# Reshaping a minibinder for an AraC effector-binding domain

The surface this binder covers is mostly helical, with tryptophans, tyrosines and methionines lying among polar and charged side chains. It belongs to an AraC effector-binding domain-containing protein from Pseudoalteromonas. The 67-residue minibinder meets it with two helices, the second making most of the contacts.

All structures and outcomes here were computed rather than measured, so real binding may differ.

Target sequence: MDQQVTKINIDNPTILFGLKVRTCNMNEMSGEGAKIAGLWQQFYTDIAPKLTPSSQVYGVYTHYESDVTGEFDVYACTDLQVTSSEIEQTTLATGNYLRFSGKGAMPQTVIDVWGQVWQYFSNEQCPHIRAYKTDYEFYKNSDEVEVFISVE

Starting binder, the first lead: MSKEEVERELAEARNAMKQFQDRVAELMRMYKPGDKAIEHEIYMIAIIINAMDAAIAMFEYMLKQFQ

## 1. A13->Y + N50->W

On the binder's first helix, A13 touched target P107. On the second, N50 hydrogen-bonded to target N25 and touched I36. The candidate was predicted to be a poorer binder than the current lead.

Y13 added target M106 and W50 added target Y61 and F72, while binder F59 lost M106. The extra bulk may have disturbed the fit despite the new contacts.

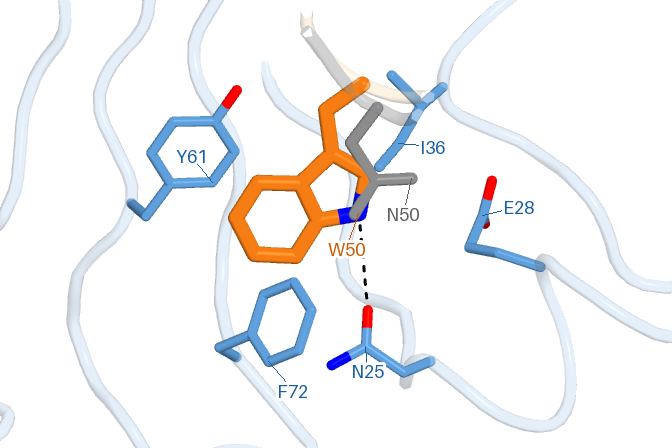
N50->W beside target N25, I36, Y61 and F72, with the old side chain gray, the new one orange and target residues blue. In every panel, a dashed line is a polar contact in that particular model; the text follows the consensus of the predictions, so the two can differ.

## 2. M44->Y + A57->V

Both sites lay on the second helix, M44 against target W118 and A57 against target W40, Q41 and Y44. I'd call this pair a heavy loser for predicted binding.

No reliable bound arrangement emerged. Valine may have crowded a space suited to alanine, though the tyrosine could also be responsible.

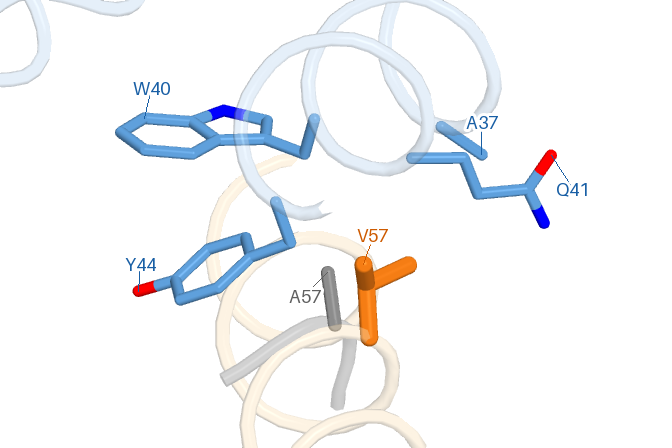
A57->V among target W40, Q41 and Y44.

## 3. M28->R + E60->L

First-helix M28 rested on target M26, and second-helix E60 hydrogen-bonded to target Q41. Predicted affinity went sharply down.

The binder could not be placed with confidence. Adding charge at a greasy contact and removing a hydrogen-bonding group were both plausible costs.

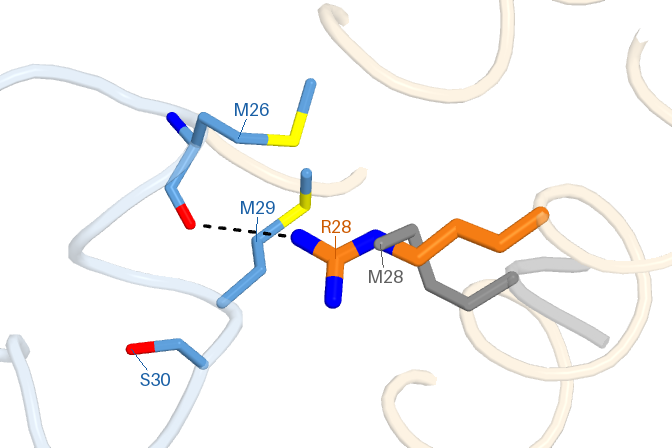
M28->R near target M26, M29 and S30.

## 4. V24->L + A57->S

V24, on the first helix, touched target M29, while A57 sat against target W40, Q41 and Y44. The computed outcome was a much less stable complex.

There was no trustworthy pose to inspect. Serine's hydroxyl may have suited its aromatic neighbours poorly, or leucine may have been too long.

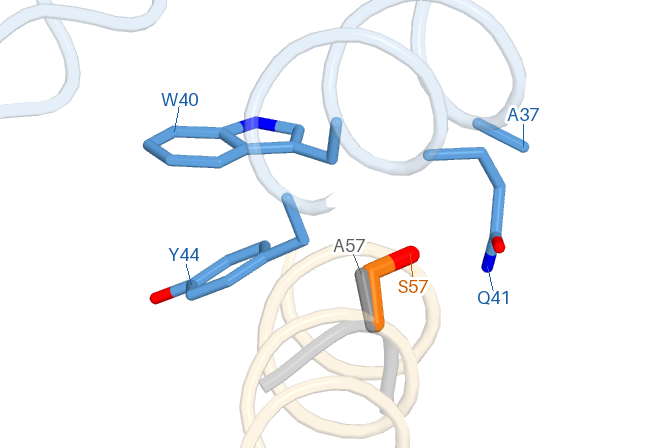
A57->S, laid onto the earlier design's pose, beside target W40, Q41 and Y44.

## 5. E9->R + D53->S

First-helix E9 only grazed target A105, M106 and P107. Second-helix D53 touched target I36 and A37, close to the like charge of target E28. Introduced together, the replacements improved predicted binding, making this the current lead.

R9 settled against target A105 and formed a salt bridge with D143. S53 kept the aspartate's packing without its repulsion. Better charge matching at either site, or both, probably helped.

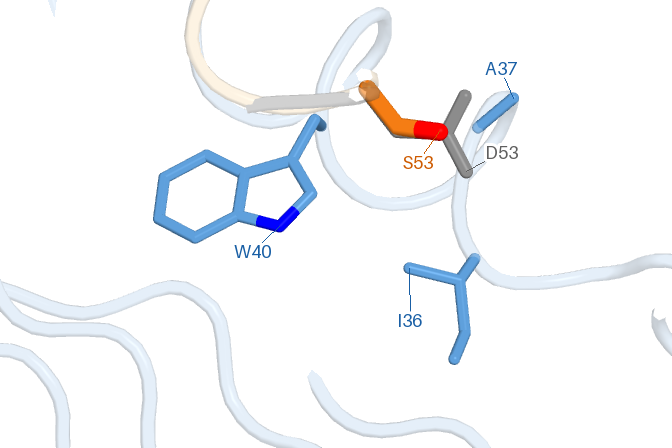
D53->S beside target I36, A37 and W40.

## 6. A46->S + A57->L

On the second helix, A46 nestled against target N25 and M29, and A57 against target W40 and Y44. In the model, the pair appeared to impair binding severely.

The binder's placement was uncertain. Valine, serine and leucine at position 57 had now all accompanied large losses, suggesting a snug fit for alanine, although none was tested alone.

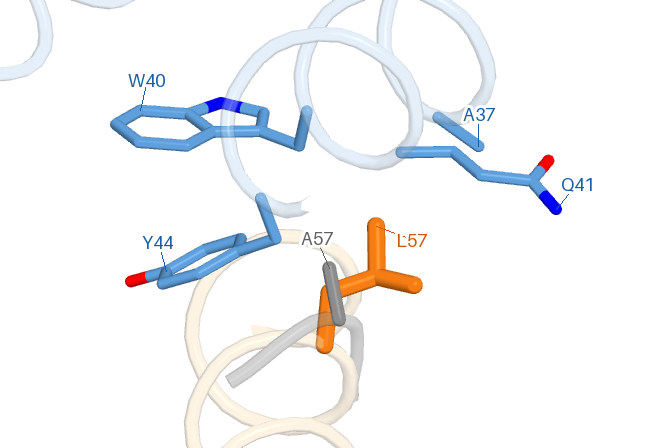
A57->L among target W40, Q41 and Y44.

## 7. N50->Q

Binder N50 still hydrogen-bonded to target N25 and touched I36. With glutamine there, the candidate was expected to bind less well than the current lead.

Q50 kept both interactions, so the contacts did not explain the drop. Perhaps the longer, more flexible side chain cost more to hold in place.

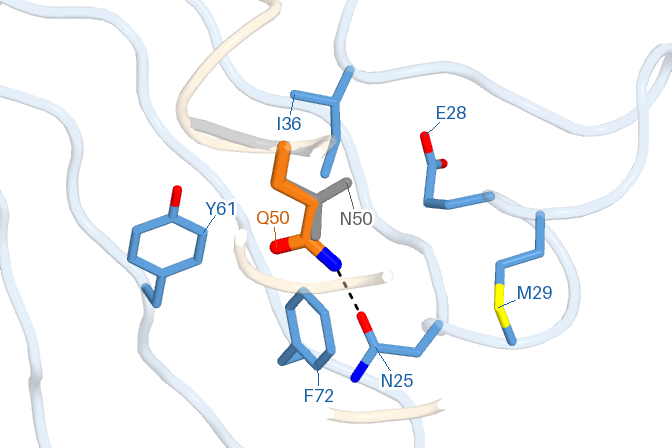
N50->Q near target N25, E28 and I36.

## 8. I47->E

Midway along the second helix, I47 lay against target W114 and W118. I'd call this replacement a winner for predicted binding, and it was carried into the current lead.

E47 retained both tryptophan contacts, touched target V68, hydrogen-bonded to W118 and formed a salt bridge with R130. Binder N50 also reached target Y61. Pairing with the polar groups in this aromatic patch apparently outweighed the loss of binder H40's hydrogen bond to W118 and binder Y43's contact with target M26.

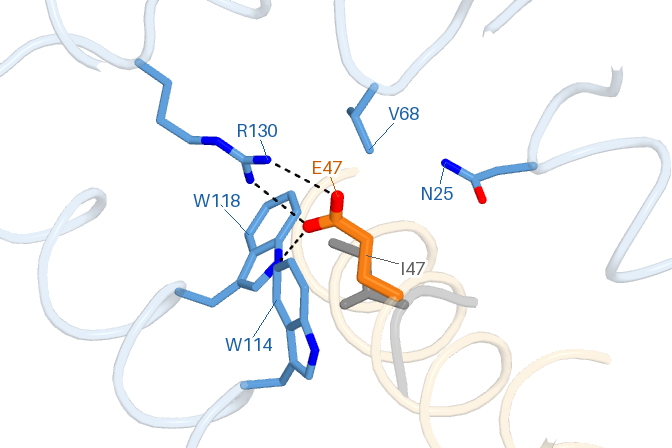
I47->E among target V68, W114, W118 and R130.

## 9. M44->R

Binder M44 leaned on target W118. With arginine in its place, predicted affinity stayed about flat, and the current lead was retained.

R44 leaned on the same ring, its hydrocarbon stem presumably standing in for methionine.

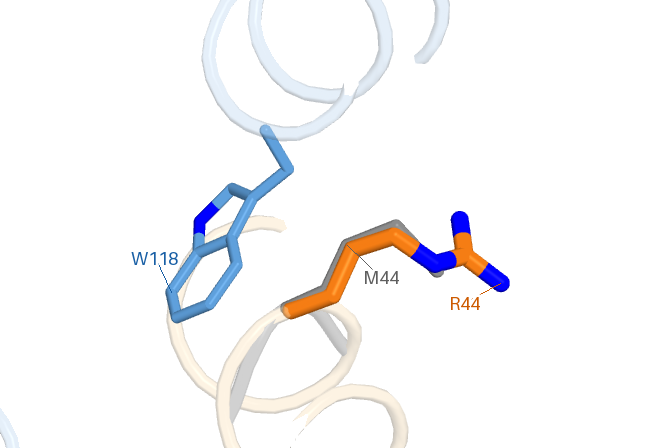
M44->R beside target W118.

## 10. R9->W + E47->R

Binder R9 touched target A105 and paired with D143. Binder E47 paired with target R130 amid V68, W114 and W118. The modelled outcome was a strongly destabilized complex.

W9 touched target A105, M106 and D143, while R47 met target Y61 and W114 and hydrogen-bonded to Y64. Both salt bridges were gone, however, and binder E39 now sat near the like-charged target D67. Poorer charge matching was the likely cause, though neither replacement could be blamed alone.

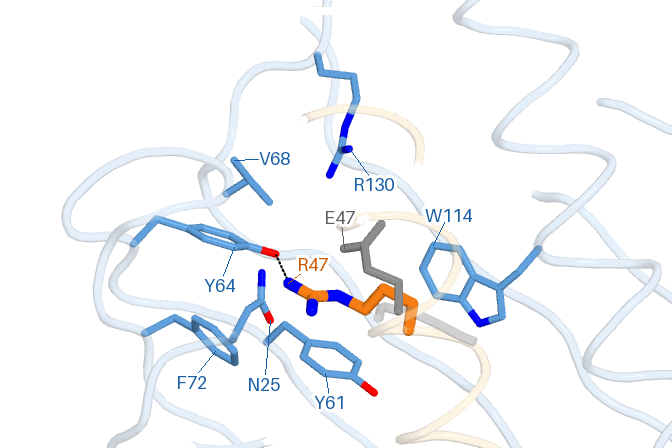
E47->R among target Y61, Y64, W114 and R130.

## 11. H40->E

Early in the second helix, H40 rested on target W118. When introduced into this binder, glutamate had little effect on predicted binding and was not kept.

E40 held that contact and added a hydrogen bond to target S122, which may have been worth little more than bonding to water.

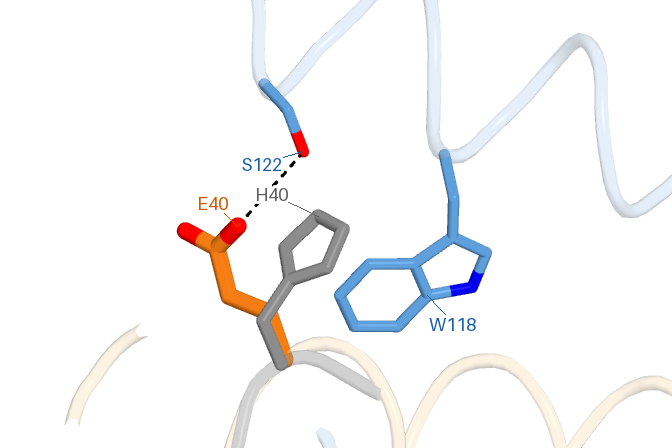
H40->E beside target W118 and S122.

## 12. M52->L + A55->I

On the second helix, M52 touched target I111, while A55 had no consistent partner. The pair appeared to improve binding in the model and entered the current lead.

L52 stayed on I111, and I55 reached target M106, P107 and Y139. Filling that hydrophobic space was a plausible explanation, but leucine's contribution could not be separated out.

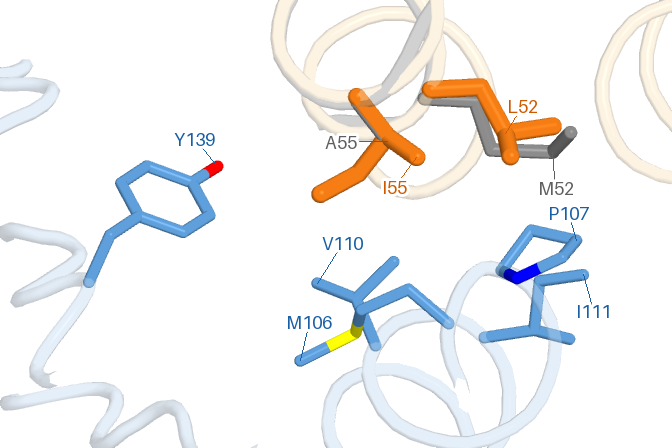
M52->L + A55->I among target M106, P107, I111 and Y139.

## 13. H40->R + I42->M

Binder H40 now touched target W118 and S122, and its neighbour I42 touched target M29. The candidate was predicted to be on par with the current lead, which stayed.

R40 kept W118 and hydrogen-bonded to S122, while M42 kept M29. Binder M28 lost target M26. The new side chains seemed to do much the same jobs as the old.

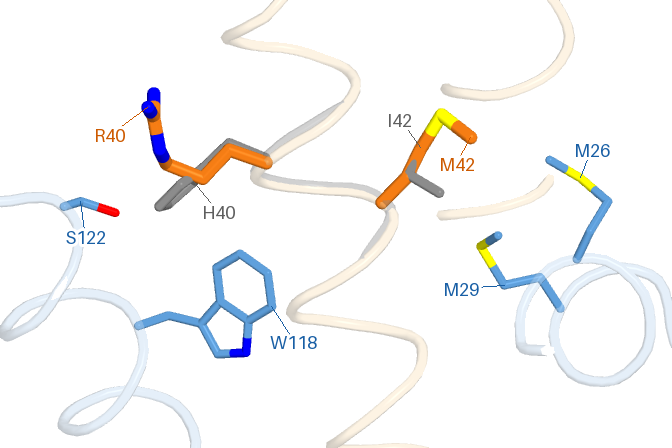
H40->R + I42->M near target M26, M29, W118 and S122.

## 14. A13->T + Y61->A

Binder A13 touched target P107, and the binder's Y61, late in the second helix, covered target Y44, A48 and P49. I'd call the pair neutral for predicted binding, and it was not carried forward.

T13 kept P107, while A61 retained only Y44. Binder E12 and I55 lost P107, and H40 lost target S122. The contacts did not explain the tie, though the tyrosine may have contributed little.

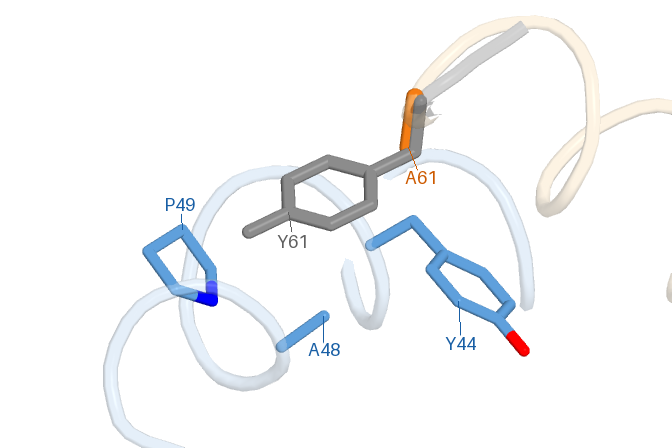
Binder Y61->A beside target Y44, A48 and P49.

## 15. S53->V + M58->L

On the second helix, S53 met target I36 and A37, and M58 met target Y44 and S142. Computed affinity was roughly level, leaving the current lead in place.

V53 kept both partners, L58 kept only Y44, and binder A54 lost target Y139. The result fitted the idea that avoiding negative charge at position 53 mattered more than having a hydroxyl.

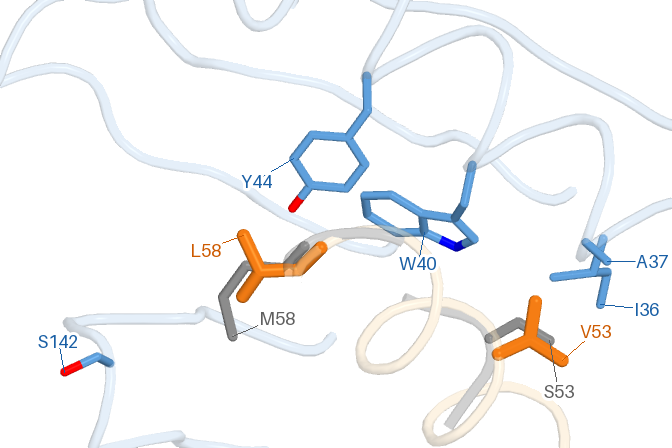
S53->V + M58->L near target I36, A37, Y44 and S142.

## 16. A13->V + A54->I

Binder A13 touched target P107, and second-helix A54 lay against target W40 and Y139. The predicted outcome was a less stable complex.

Both new residues kept those partners, but binder R9, E12 and N50 lost target A105, P107 and Y61, respectively. The branched side chains may have nudged the binder out of position.

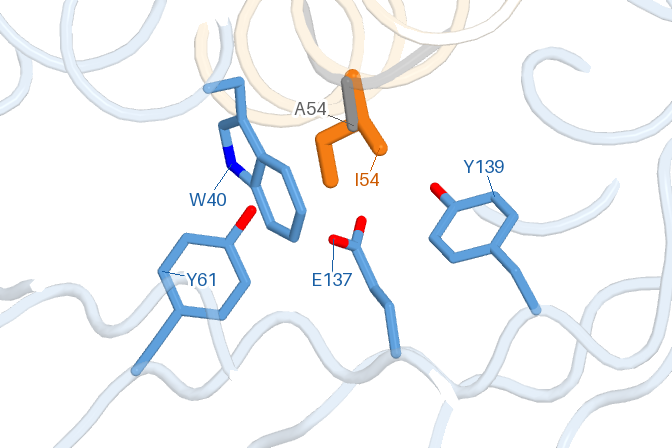
A54->I among target W40, Y61, E137 and Y139.

## The best design

Candidate 12 finished on top, with far better predicted binding than the start. It carried E9->R + I47->E + M52->L + D53->S + A55->I, and its interface was modelled with confidence.

Final sequence: MSKEEVERRLAEARNAMKQFQDRVAELMRMYKPGDKAIEHEIYMIAEIINALSAIIAMFEYMLKQFQ

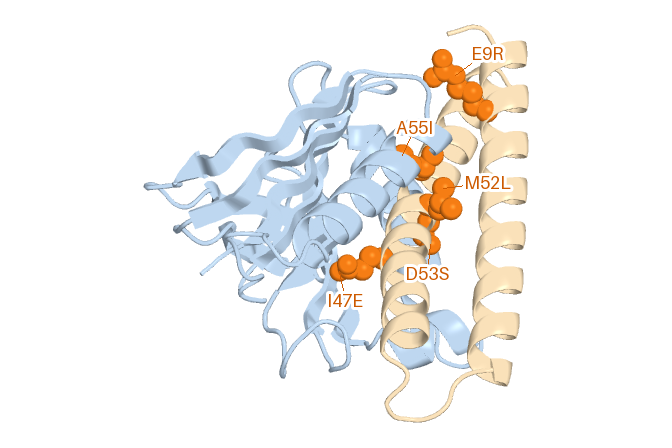
The final complex, with the target pale blue, the binder pale orange and side chains that differ from the start as orange spheres.

## What this target wants

The predictions favored matched charges within a largely hydrophobic interface. The clearest case was glutamate at binder position 47, facing target R130 and W118. Arginine at 9, opposite target D143, and an uncharged residue at 53, near target E28, were favored as a pair. So were leucine at 52 and isoleucine at 55, against target I111 and the M106, P107 and Y139 patch.

They also favored keeping asparagine at binder position 50 for target N25 and, on evidence from paired replacements only, alanine at 46, 54 and especially 57. Binder F20, V24 and Y43 supplied further packing, while positions 40, 42, 58 and 61 tolerated the replacements tried, and 44 accepted arginine.

The predictions argued against giving up the salt bridges, lengthening residue 50, or adding bulk where the second helix's alanines already met the target.